The target is a Rieske domain-containing protein from Cytophagales.

Target sequence: MTRQNFLKTCGATCLGAISLSTLLSSCKSVYYAQMPLLKGNTIEVSRKEFEIVSKKGDVTLRPFVLVEVKGQSFPIYLYRRSDTDYSAVLMKCSHQGNELNAHDGHLTCPAHGSEYDATGKVLEGPAEKSLTAYRVTADPQTIIIHIA

Starting antibody Fv, with heavy (H:) and light (L:) chains each numbered sequentially: VH: QVQLQQSDAELVKPGASVKISCKASGYTSSSNTLHWVKQKPEQGLEWIGYINPDNEFLKYNEKFKGKATLTADKSSSTAYMQLNSLTSEDSAVYFCKMLGRSYWGQGTTLTVSS VL: DIVMTQSQKFMSTSLGNRVSVTCKASQNVSIFFAWFQQKPGQSPKTLIYSAKNRASGVPDRFTGSGSGTDFTLTINNVQSEDLAEYFCQQRFKLPFTFGGGTKLEIK

Here is the predicted structure of the unmutated complex.
Amino acid sequence: MTRQNFLKTCGATCLGAISLSTLLSSCKSVYYAQMPLLKGNTIEVSRKEFEIVSKKGDVTLRPFVLVEVKGQSFPIYLYRRSDTDYSAVLMKCSHQGNELNAHDGHLTCPAHGSEYDATGKVLEGPAEKSLTAYRVTADPQTIIIHIA
Amino acid sequence: QVQLQQSDAELVKPGASVKISCKASGYTSSSNTLHWVKQKPEQGLEWIGYINPDNEFLKYNEKFKGKATLTADKSSSTAYMQLNSLTSEDSAVYFCKMLGRSYWGQGTTLTVSS
Amino acid sequence: DIVMTQSQKFMSTSLGNRVSVTCKASQNVSIFFAWFQQKPGQSPKTLIYSAKNRASGVPDRFTGSGSGTDFTLTINNVQSEDLAEYFCQQRFKLPFTFGGGTKLEIK
């Protein structure tokens, strides 16, 4: 049974002796796309999934979002390089298949310490192969991940 | 095994630019991502950034944005770091390295002197 | 940025002794942590990656231990060629950051 990945990556490492403000400042949640749309061999993600709107109405962009759809065993790491240039990689470690942890431009495998860049290339072993990567096409409103 | 050969030491005047090279040889099939590190005796080691010449992906330490520009030529297996608007604070030894485990270049000493 | 602290700038020892170099991270970095050795006049050399794995060609008298925030490099049976400065680095998230270094002197 899968609990929210948020609780596994953040809540399990936070102890009751730590103050709430310390706990909040040490936990950084990753964002999962709220409305990914699986259409056969593509996943559509709205560019709005990357937007953070401030109280003043200013818009900033997340560097990446995670994408989950039915039928996928691992999340997809969708990284924004520009308005028209994205990378999409499967968050399955190429060493022994563990689920990766996502950071801004950096993916880490907690099992044996493999590291990858946002395009899935190895930065540190023991992994020797790149992550599974998907072709991405994008326009100003929509990002399409081609999973086949 | 991979070997990294960096360009020779540089003596330059304040305000100038310099371009340091790092050529990889003995490469096999894994990633060519190259990291750059600055070393000053009193300040230790600082990571500048990395570049992957195969797909042009790069990341900078925010501290070095605007100071350093990383480029690469995958056909020659050579990475470059340009340092701009040089001051005495840029005097250091600069290293390239590939994969975090084993492969460091010999270092390039940069001296910025009026 | 994650701050890496090596509280001892200098350490002295004798041949054959056991020494421990420590490094503390300001945040949990899990196992994404490395040790480097730099001998006088030379480039740094990777000793330990992923907290405890020896790099190729590193003698087994060098061992890394720890995870999270507290890391130790242990050198057993210290040899004369171990005269060097030792740096830690976290690789958990960008920017990668180094400790200030620990110089090992041999009496």

All structures and binding effects here are computed, not measured, and may be mistaken.

The first candidate, L:L94F, is a poorer predicted binder than the starting design. L:Leu94, in CDR-L3, only grazes target residues Asp104, Gly105 and His106 (unprefixed residues are the target's throughout). Phenylalanine packs against the latter two, but H:Tyr50 trades its hydrogen bond to the Gly105 backbone for one to Asp117, which H:Asn52 also engages. The larger ring may disturb its neighbors more than its packing repays.

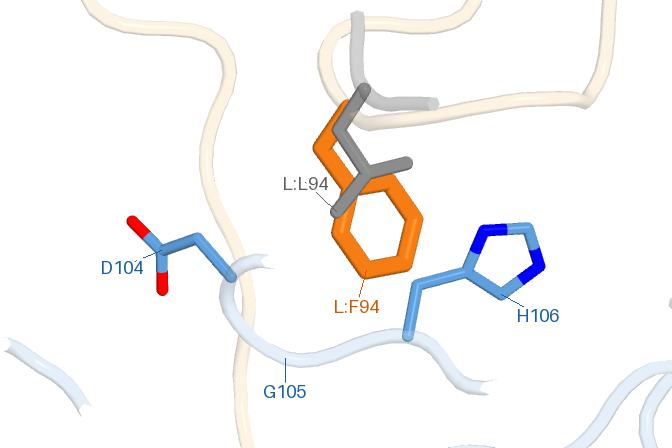
L:L94F beside Asp104, Gly105 and His106, with the old side chain gray, the new one orange and target residues blue. Each close-up shows one of several predicted models, with close polar atoms joined by dashes; a bond that most other predictions lack is treated as absent in the text.

H:H35W is predicted to be beneficial and becomes the incumbent, the best design so far. The CDR-H1 histidine lightly brushes Leu123, while tryptophan makes no persistent target contact. Elsewhere, H:Gly100 gains a backbone-to-backbone hydrogen bond with Leu123, and L:Ser50 loses its bond to the His112 backbone. The benefit is probably indirect, perhaps through the positioning of CDR-H3.

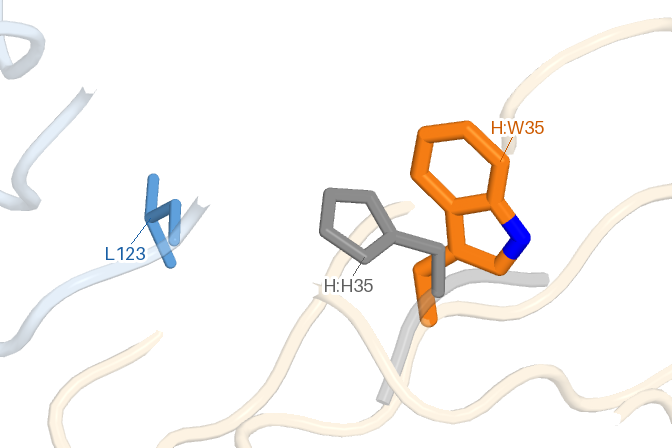
H:H35W, shown with Leu123.

With L:L94Q, predicted affinity falls sharply. In the incumbent, L:Leu94 packs against Gly105 and His106, which glutamine merely skims. H:Tyr50 also loses its packing on Leu123, and a new hydrogen bond from the L:Phe92 backbone to His106 does not compensate. Since phenylalanine also fared poorly, the site seems to favor a nonpolar side chain of moderate size.

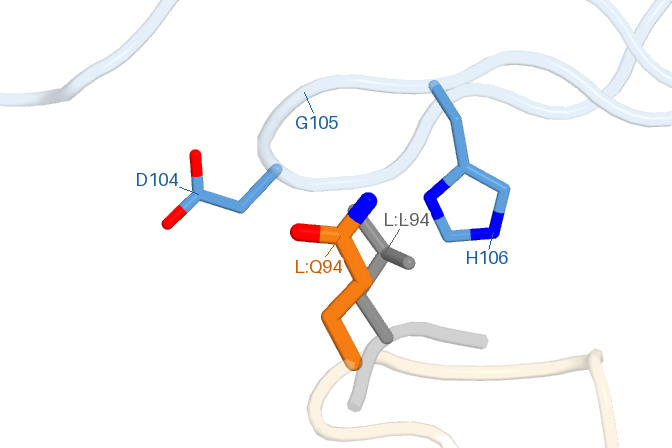
L:L94Q beside Asp104, Gly105 and His106.

H:N32L is less likely to bind, by the model. The CDR-H1 asparagine sits at the edge of contact with Lys121, and leucine finds no lasting partner on the target. So small a change in contacts does not explain the decline.

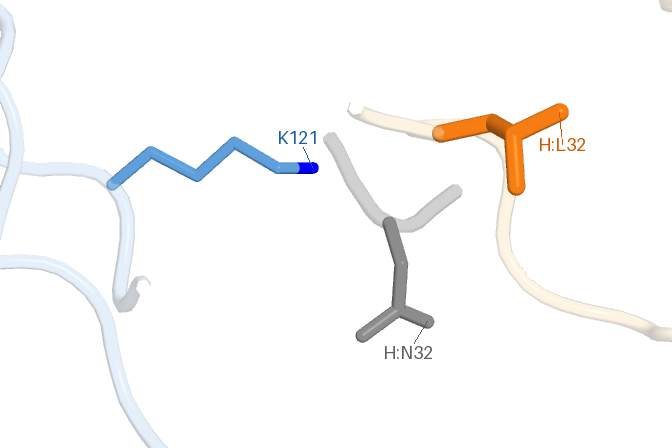
H:N32L, shown with Lys121.

H:Y50F+L:S50L is predicted to be strongly deleterious. Without its hydroxyl, the CDR-H2 ring packs on Asp117 instead of Leu123. In CDR-L2, leucine presses on Gly113, where serine only lightly met His112, Gly113 and Gly125. The L:Arg91 backbone also loses its hydrogen bond to His106. Either the shifted ring or the added bulk could be responsible.

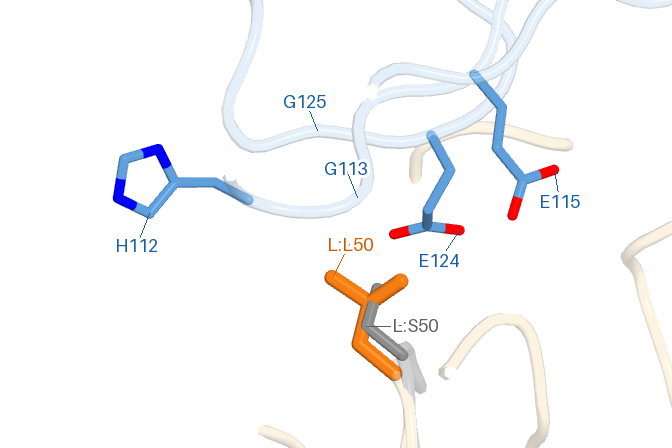
L:S50L among His112, Gly113, Glu115, Glu124 and Gly125.

Predicted affinity falls with L:K93R+L:L94F. L:Lys93 packs against His103, whereas arginine instead lies near Lys28, where like charges should repel. Phenylalanine keeps the leucine's contacts with Gly105 and His106, but H:Lys59 loses its hydrogen bond to Tyr79. Both substitutions are plausible liabilities.

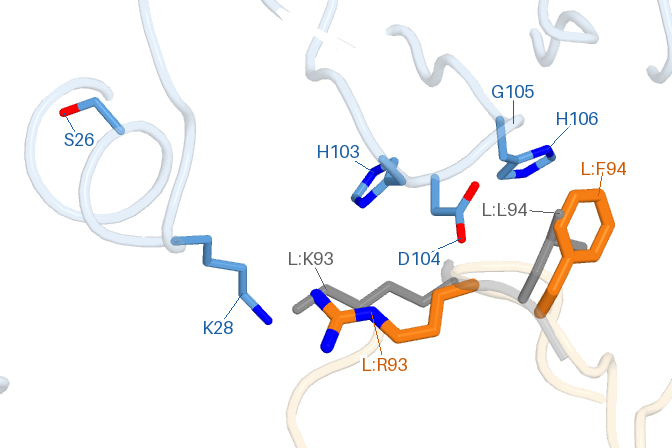
L:K93R+L:L94F with Ser26, Lys28 and the stretch from His103 to His106.

H:N55R+H:F57P+H:G100A+L:S50G is a far poorer predicted binder. The model cannot place it on the target with confidence, so its contacts are unknown. In the incumbent, H:Asn55 hydrogen-bonds to Thr119, H:Phe57 lies against Tyr79, Arg81 and Asp117 through Thr119, H:Gly100 bonds to the Leu123 backbone, and L:Ser50 contributes little. Losing the broad aromatic contact is a likely cause, although no substitution is tested alone.

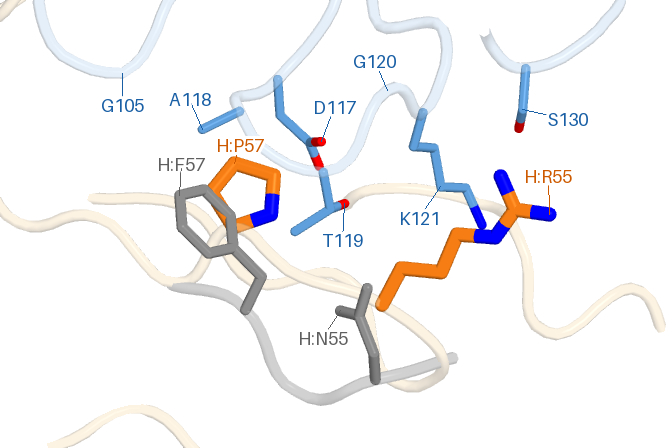
H:N55R and H:F57P, overlaid on the earlier design's pose, near Gly105, Asp117 through Lys121, and Ser130.

L:L94F, now alone on the incumbent carrying H:Trp35, is again predicted to be deleterious. The ring adds Asp104 to the leucine's contacts with Gly105 and His106, yet the bond from H:Lys59 to Tyr79 disappears. That loss therefore does not require L:K93R. Each phenylalanine candidate costs CDR-H2 an existing hydrogen bond, which suggests crowding between the loops.

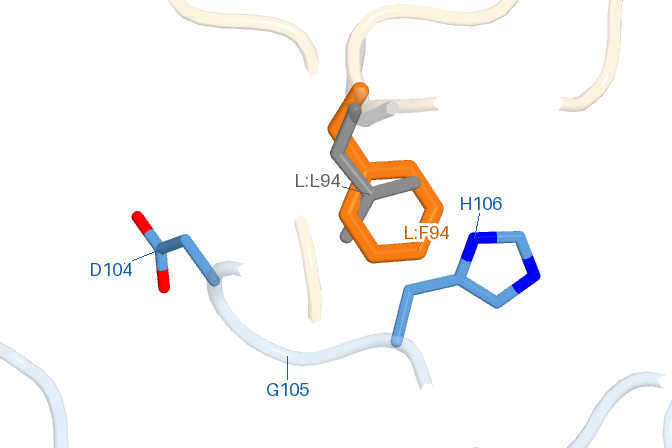
L:L94F next to Asp104, Gly105 and His106.

H:N52D+L:N53S is less likely to bind, by the model. H:Asn52 hydrogen-bonds to Asp117. Aspartate packs against Lys121 and forms a salt bridge with it, but replaces the hydrogen bond with a close approach of negative charges. Light-chain position 53 has no stable target contact in either form, so repulsion from Asp117 is the more apparent explanation.

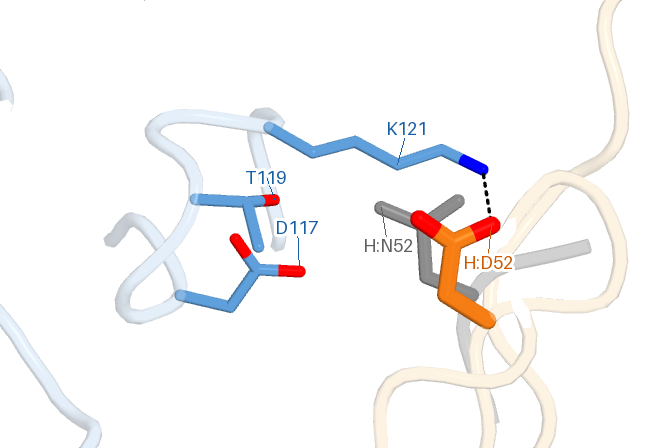
H:N52D with Asp117, Thr119 and Lys121.

Predicted affinity rises with H:G100K+L:F92Y, which becomes the incumbent. Tyrosine preserves the phenylalanine's packing on His103. In CDR-H3, lysine gives up the glycine's backbone bond to Leu123 and reaches loosely toward Val122, Ala127 and Glu128. A positive charge may suit this acidic loop, but the contacts do not show which substitution supplies the gain.

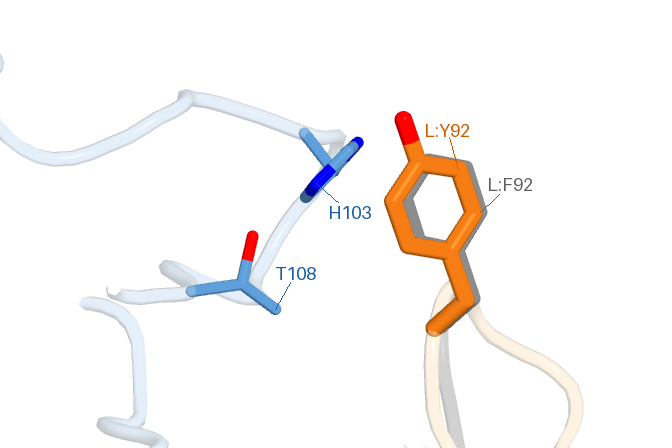
L:F92Y beside His103 and Thr108.

H:K100T yields a poorer predicted binder. The shorter, neutral threonine retains only a glancing contact with Val122 and no longer reaches Ala127 or Glu128. The salt bridge from H:Lys59 to Asp104 is lost as well. Lysine's length and charge thus appear useful even where its contacts are light.

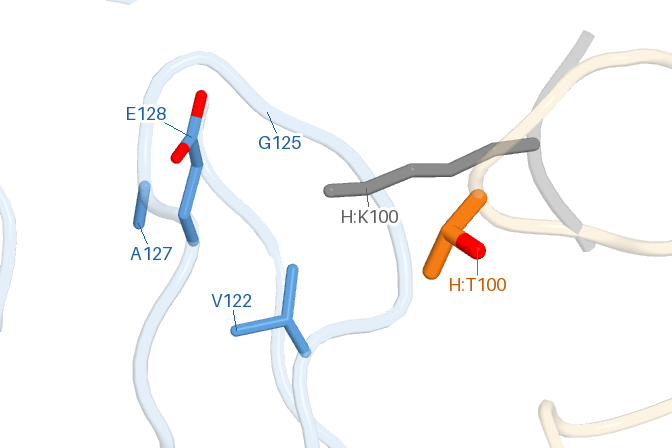
H:K100T with Val122, Gly125, Ala127 and Glu128.

H:L99K makes binding much less likely, by the model. Lysine packs on Leu123, as leucine does, and adds a salt bridge to Glu115, while L:Arg91 loses a hydrogen bond to the Leu123 backbone. L:Arg91 already pairs with Glu115, so another positive charge may compete with it. Shedding water from that charge could also cost more than the bridge returns.

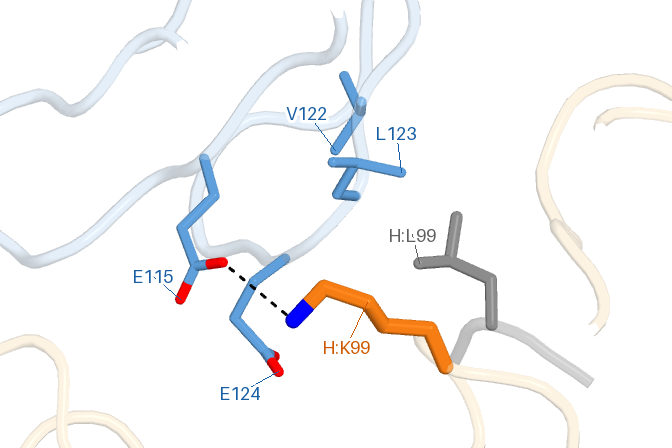
H:L99K among Glu115, Val122, Leu123 and Glu124.

L:Y92P causes a large fall in predicted affinity. The tyrosine rests against His103, whereas proline makes only slight contact with His103, His106 and Thr108. Neighboring L:Lys93 also loses its packing on His103. Either the missing aromatic ring or proline's constraint on the CDR-L3 backbone could account for this.

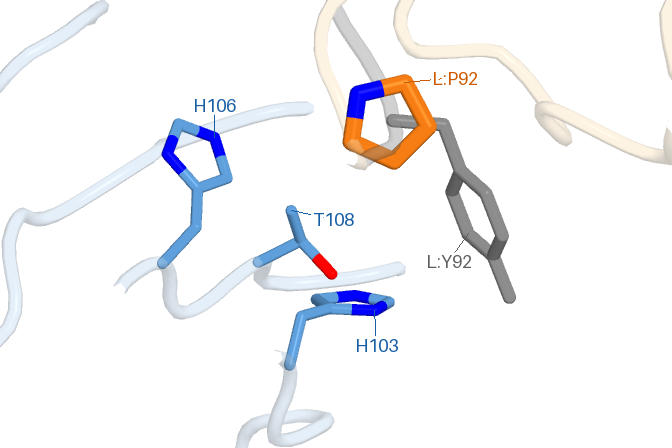
L:Y92P with His103, His106 and Thr108.

L:Y92G is predicted to be strongly deleterious too. Glycine scarcely reaches His103 or His106, and packing is lost from L:Lys93 to His103 and from L:Leu94 to Gly105. A new salt bridge between H:Asp54 and Lys121 does not offset this. Rigid and flexible replacements fare alike, pointing to the aromatic ring as the support for this loop's contacts.

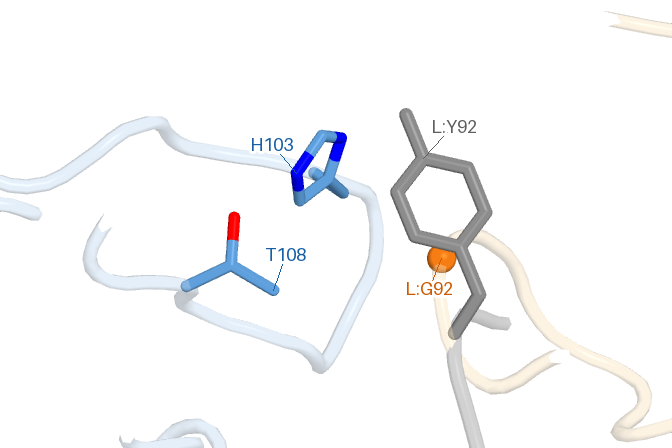
L:Y92G beside His103 and Thr108.

H:K59R is a better predicted binder and takes over as the incumbent. Arginine keeps the lysine's hydrogen bond to Tyr79 and salt bridge to Asp104, and adds a hydrogen bond to the Asp104 backbone. Its broad guanidinium group can donate bonds in several directions, which probably lets this CDR-H2 residue serve these partners together.

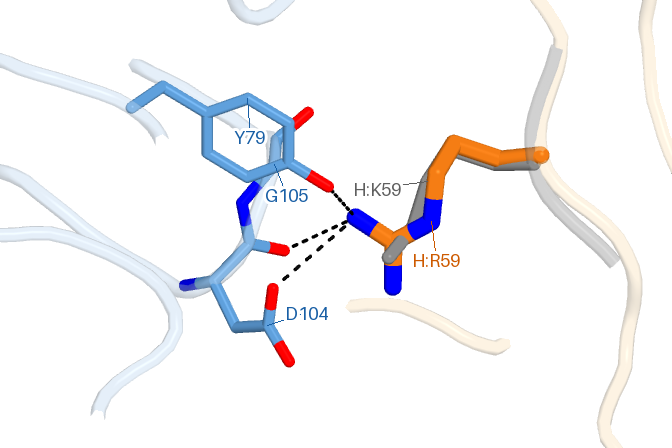
H:K59R with Tyr79, Asp104 and Gly105.

H:W35H+H:L99G+L:S30D+L:K93E raises predicted affinity and is carried forward. The restored H:His35, like the tryptophan, stays clear of the target, and H:Gly99 gives up most of the leucine's contact with Leu123. L:Asp30 grazes Pro110, where serine had no regular contact. L:Glu93 exchanges packing on His103 for a salt bridge with Lys28, while L:Arg91 loses its bond to the Leu123 backbone and its salt bridge to Glu124. The charge reversal is an attractive explanation, given the earlier arginine's approach to Lys28, but its contribution is not isolated.

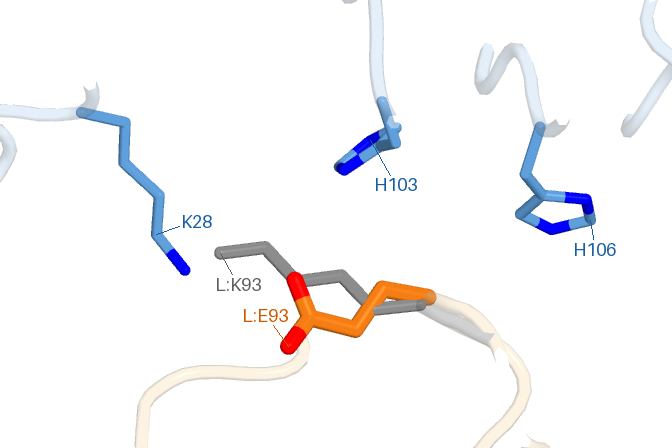
L:K93E with Lys28, His103 and His106.

H:R59V is predicted to be deleterious. Valine is short and nonpolar, and it loses the arginine's hydrogen bonds and salt bridge to Tyr79 and Asp104. New packing of H:Tyr50 on Asp117 does not make up the difference. The order of arginine, lysine and valine suggests that this site rewards reach, positive charge and hydrogen-bond donors.

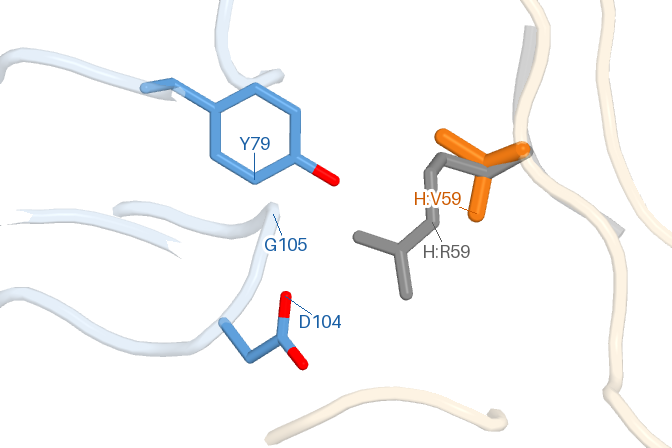
H:R59V with Tyr79, Asp104 and Gly105.

The best design overall carries H:K59R+H:L99G+H:G100K+L:S30D+L:F92Y+L:K93E. It is a far better predicted binder than the starting design, and its interface is modelled with confidence.

Final sequence: VH: QVQLQQSDAELVKPGASVKISCKASGYTSSSNTLHWVKQKPEQGLEWIGYINPDNEFLRYNEKFKGKATLTADKSSSTAYMQLNSLTSEDSAVYFCKMGKRSYWGQGTTLTVSS VL: DIVMTQSQKFMSTSLGNRVSVTCKASQNVDIFFAWFQQKPGQSPKTLIYSAKNRASGVPDRFTGSGSGTDFTLTINNVQSEDLAEYFCQQRYELPFTFGGGTKLEIK

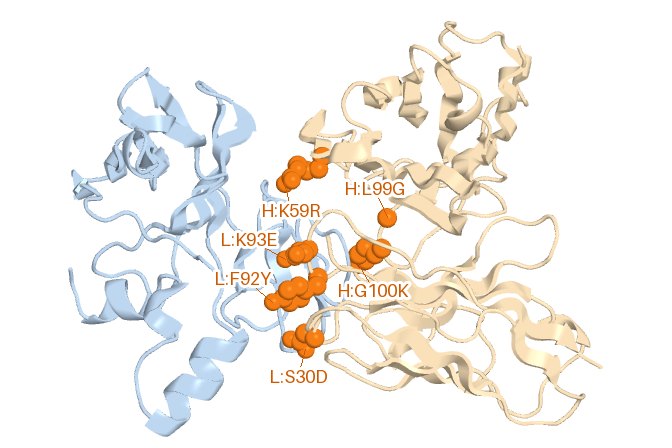
The final complex, with the target pale blue, the binder pale orange and side chains that differ from the start as orange spheres.

The predictions favor aromatic packing combined with well-placed charges. On the heavy chain, H:Phe57 covers Tyr79, Arg81 and Asp117 through Thr119, H:Asn55 bonds to Thr119, and H:Tyr50 and H:Thr33 pack on Leu123. Position 59 is best served by arginine, facing Tyr79 and Asp104. Position 100 prefers lysine to threonine: in the final model, H:Lys100 packs on Val122 and Glu124, bonds to the Ala127 backbone and pairs with Glu128.

On the light chain, the predictions favor an aromatic ring at 92 against His103, leucine at 94 and, less certainly, glutamate at 93 opposite Lys28. L:Arg91 pairs with Glu115 and bonds to His106 through its backbone. Further packing comes from L:Ile31 on His112 and Gly113, L:Phe32 on Thr108, Cys109, Gly113 and Glu115, L:Tyr49 on Glu124 and L:Phe96 on His106, though none of these is varied.

The model disfavors removing the ring at light-chain 92, bulkier or polar residues at light-chain 94, valine at heavy-chain 59, lysine at heavy-chain 99 and leucine at heavy-chain 32. Like charges beside Asp117 or Lys28 are probably best avoided too. Here, a new contact or salt bridge often fails to raise predicted affinity when it unsettles interactions already in place.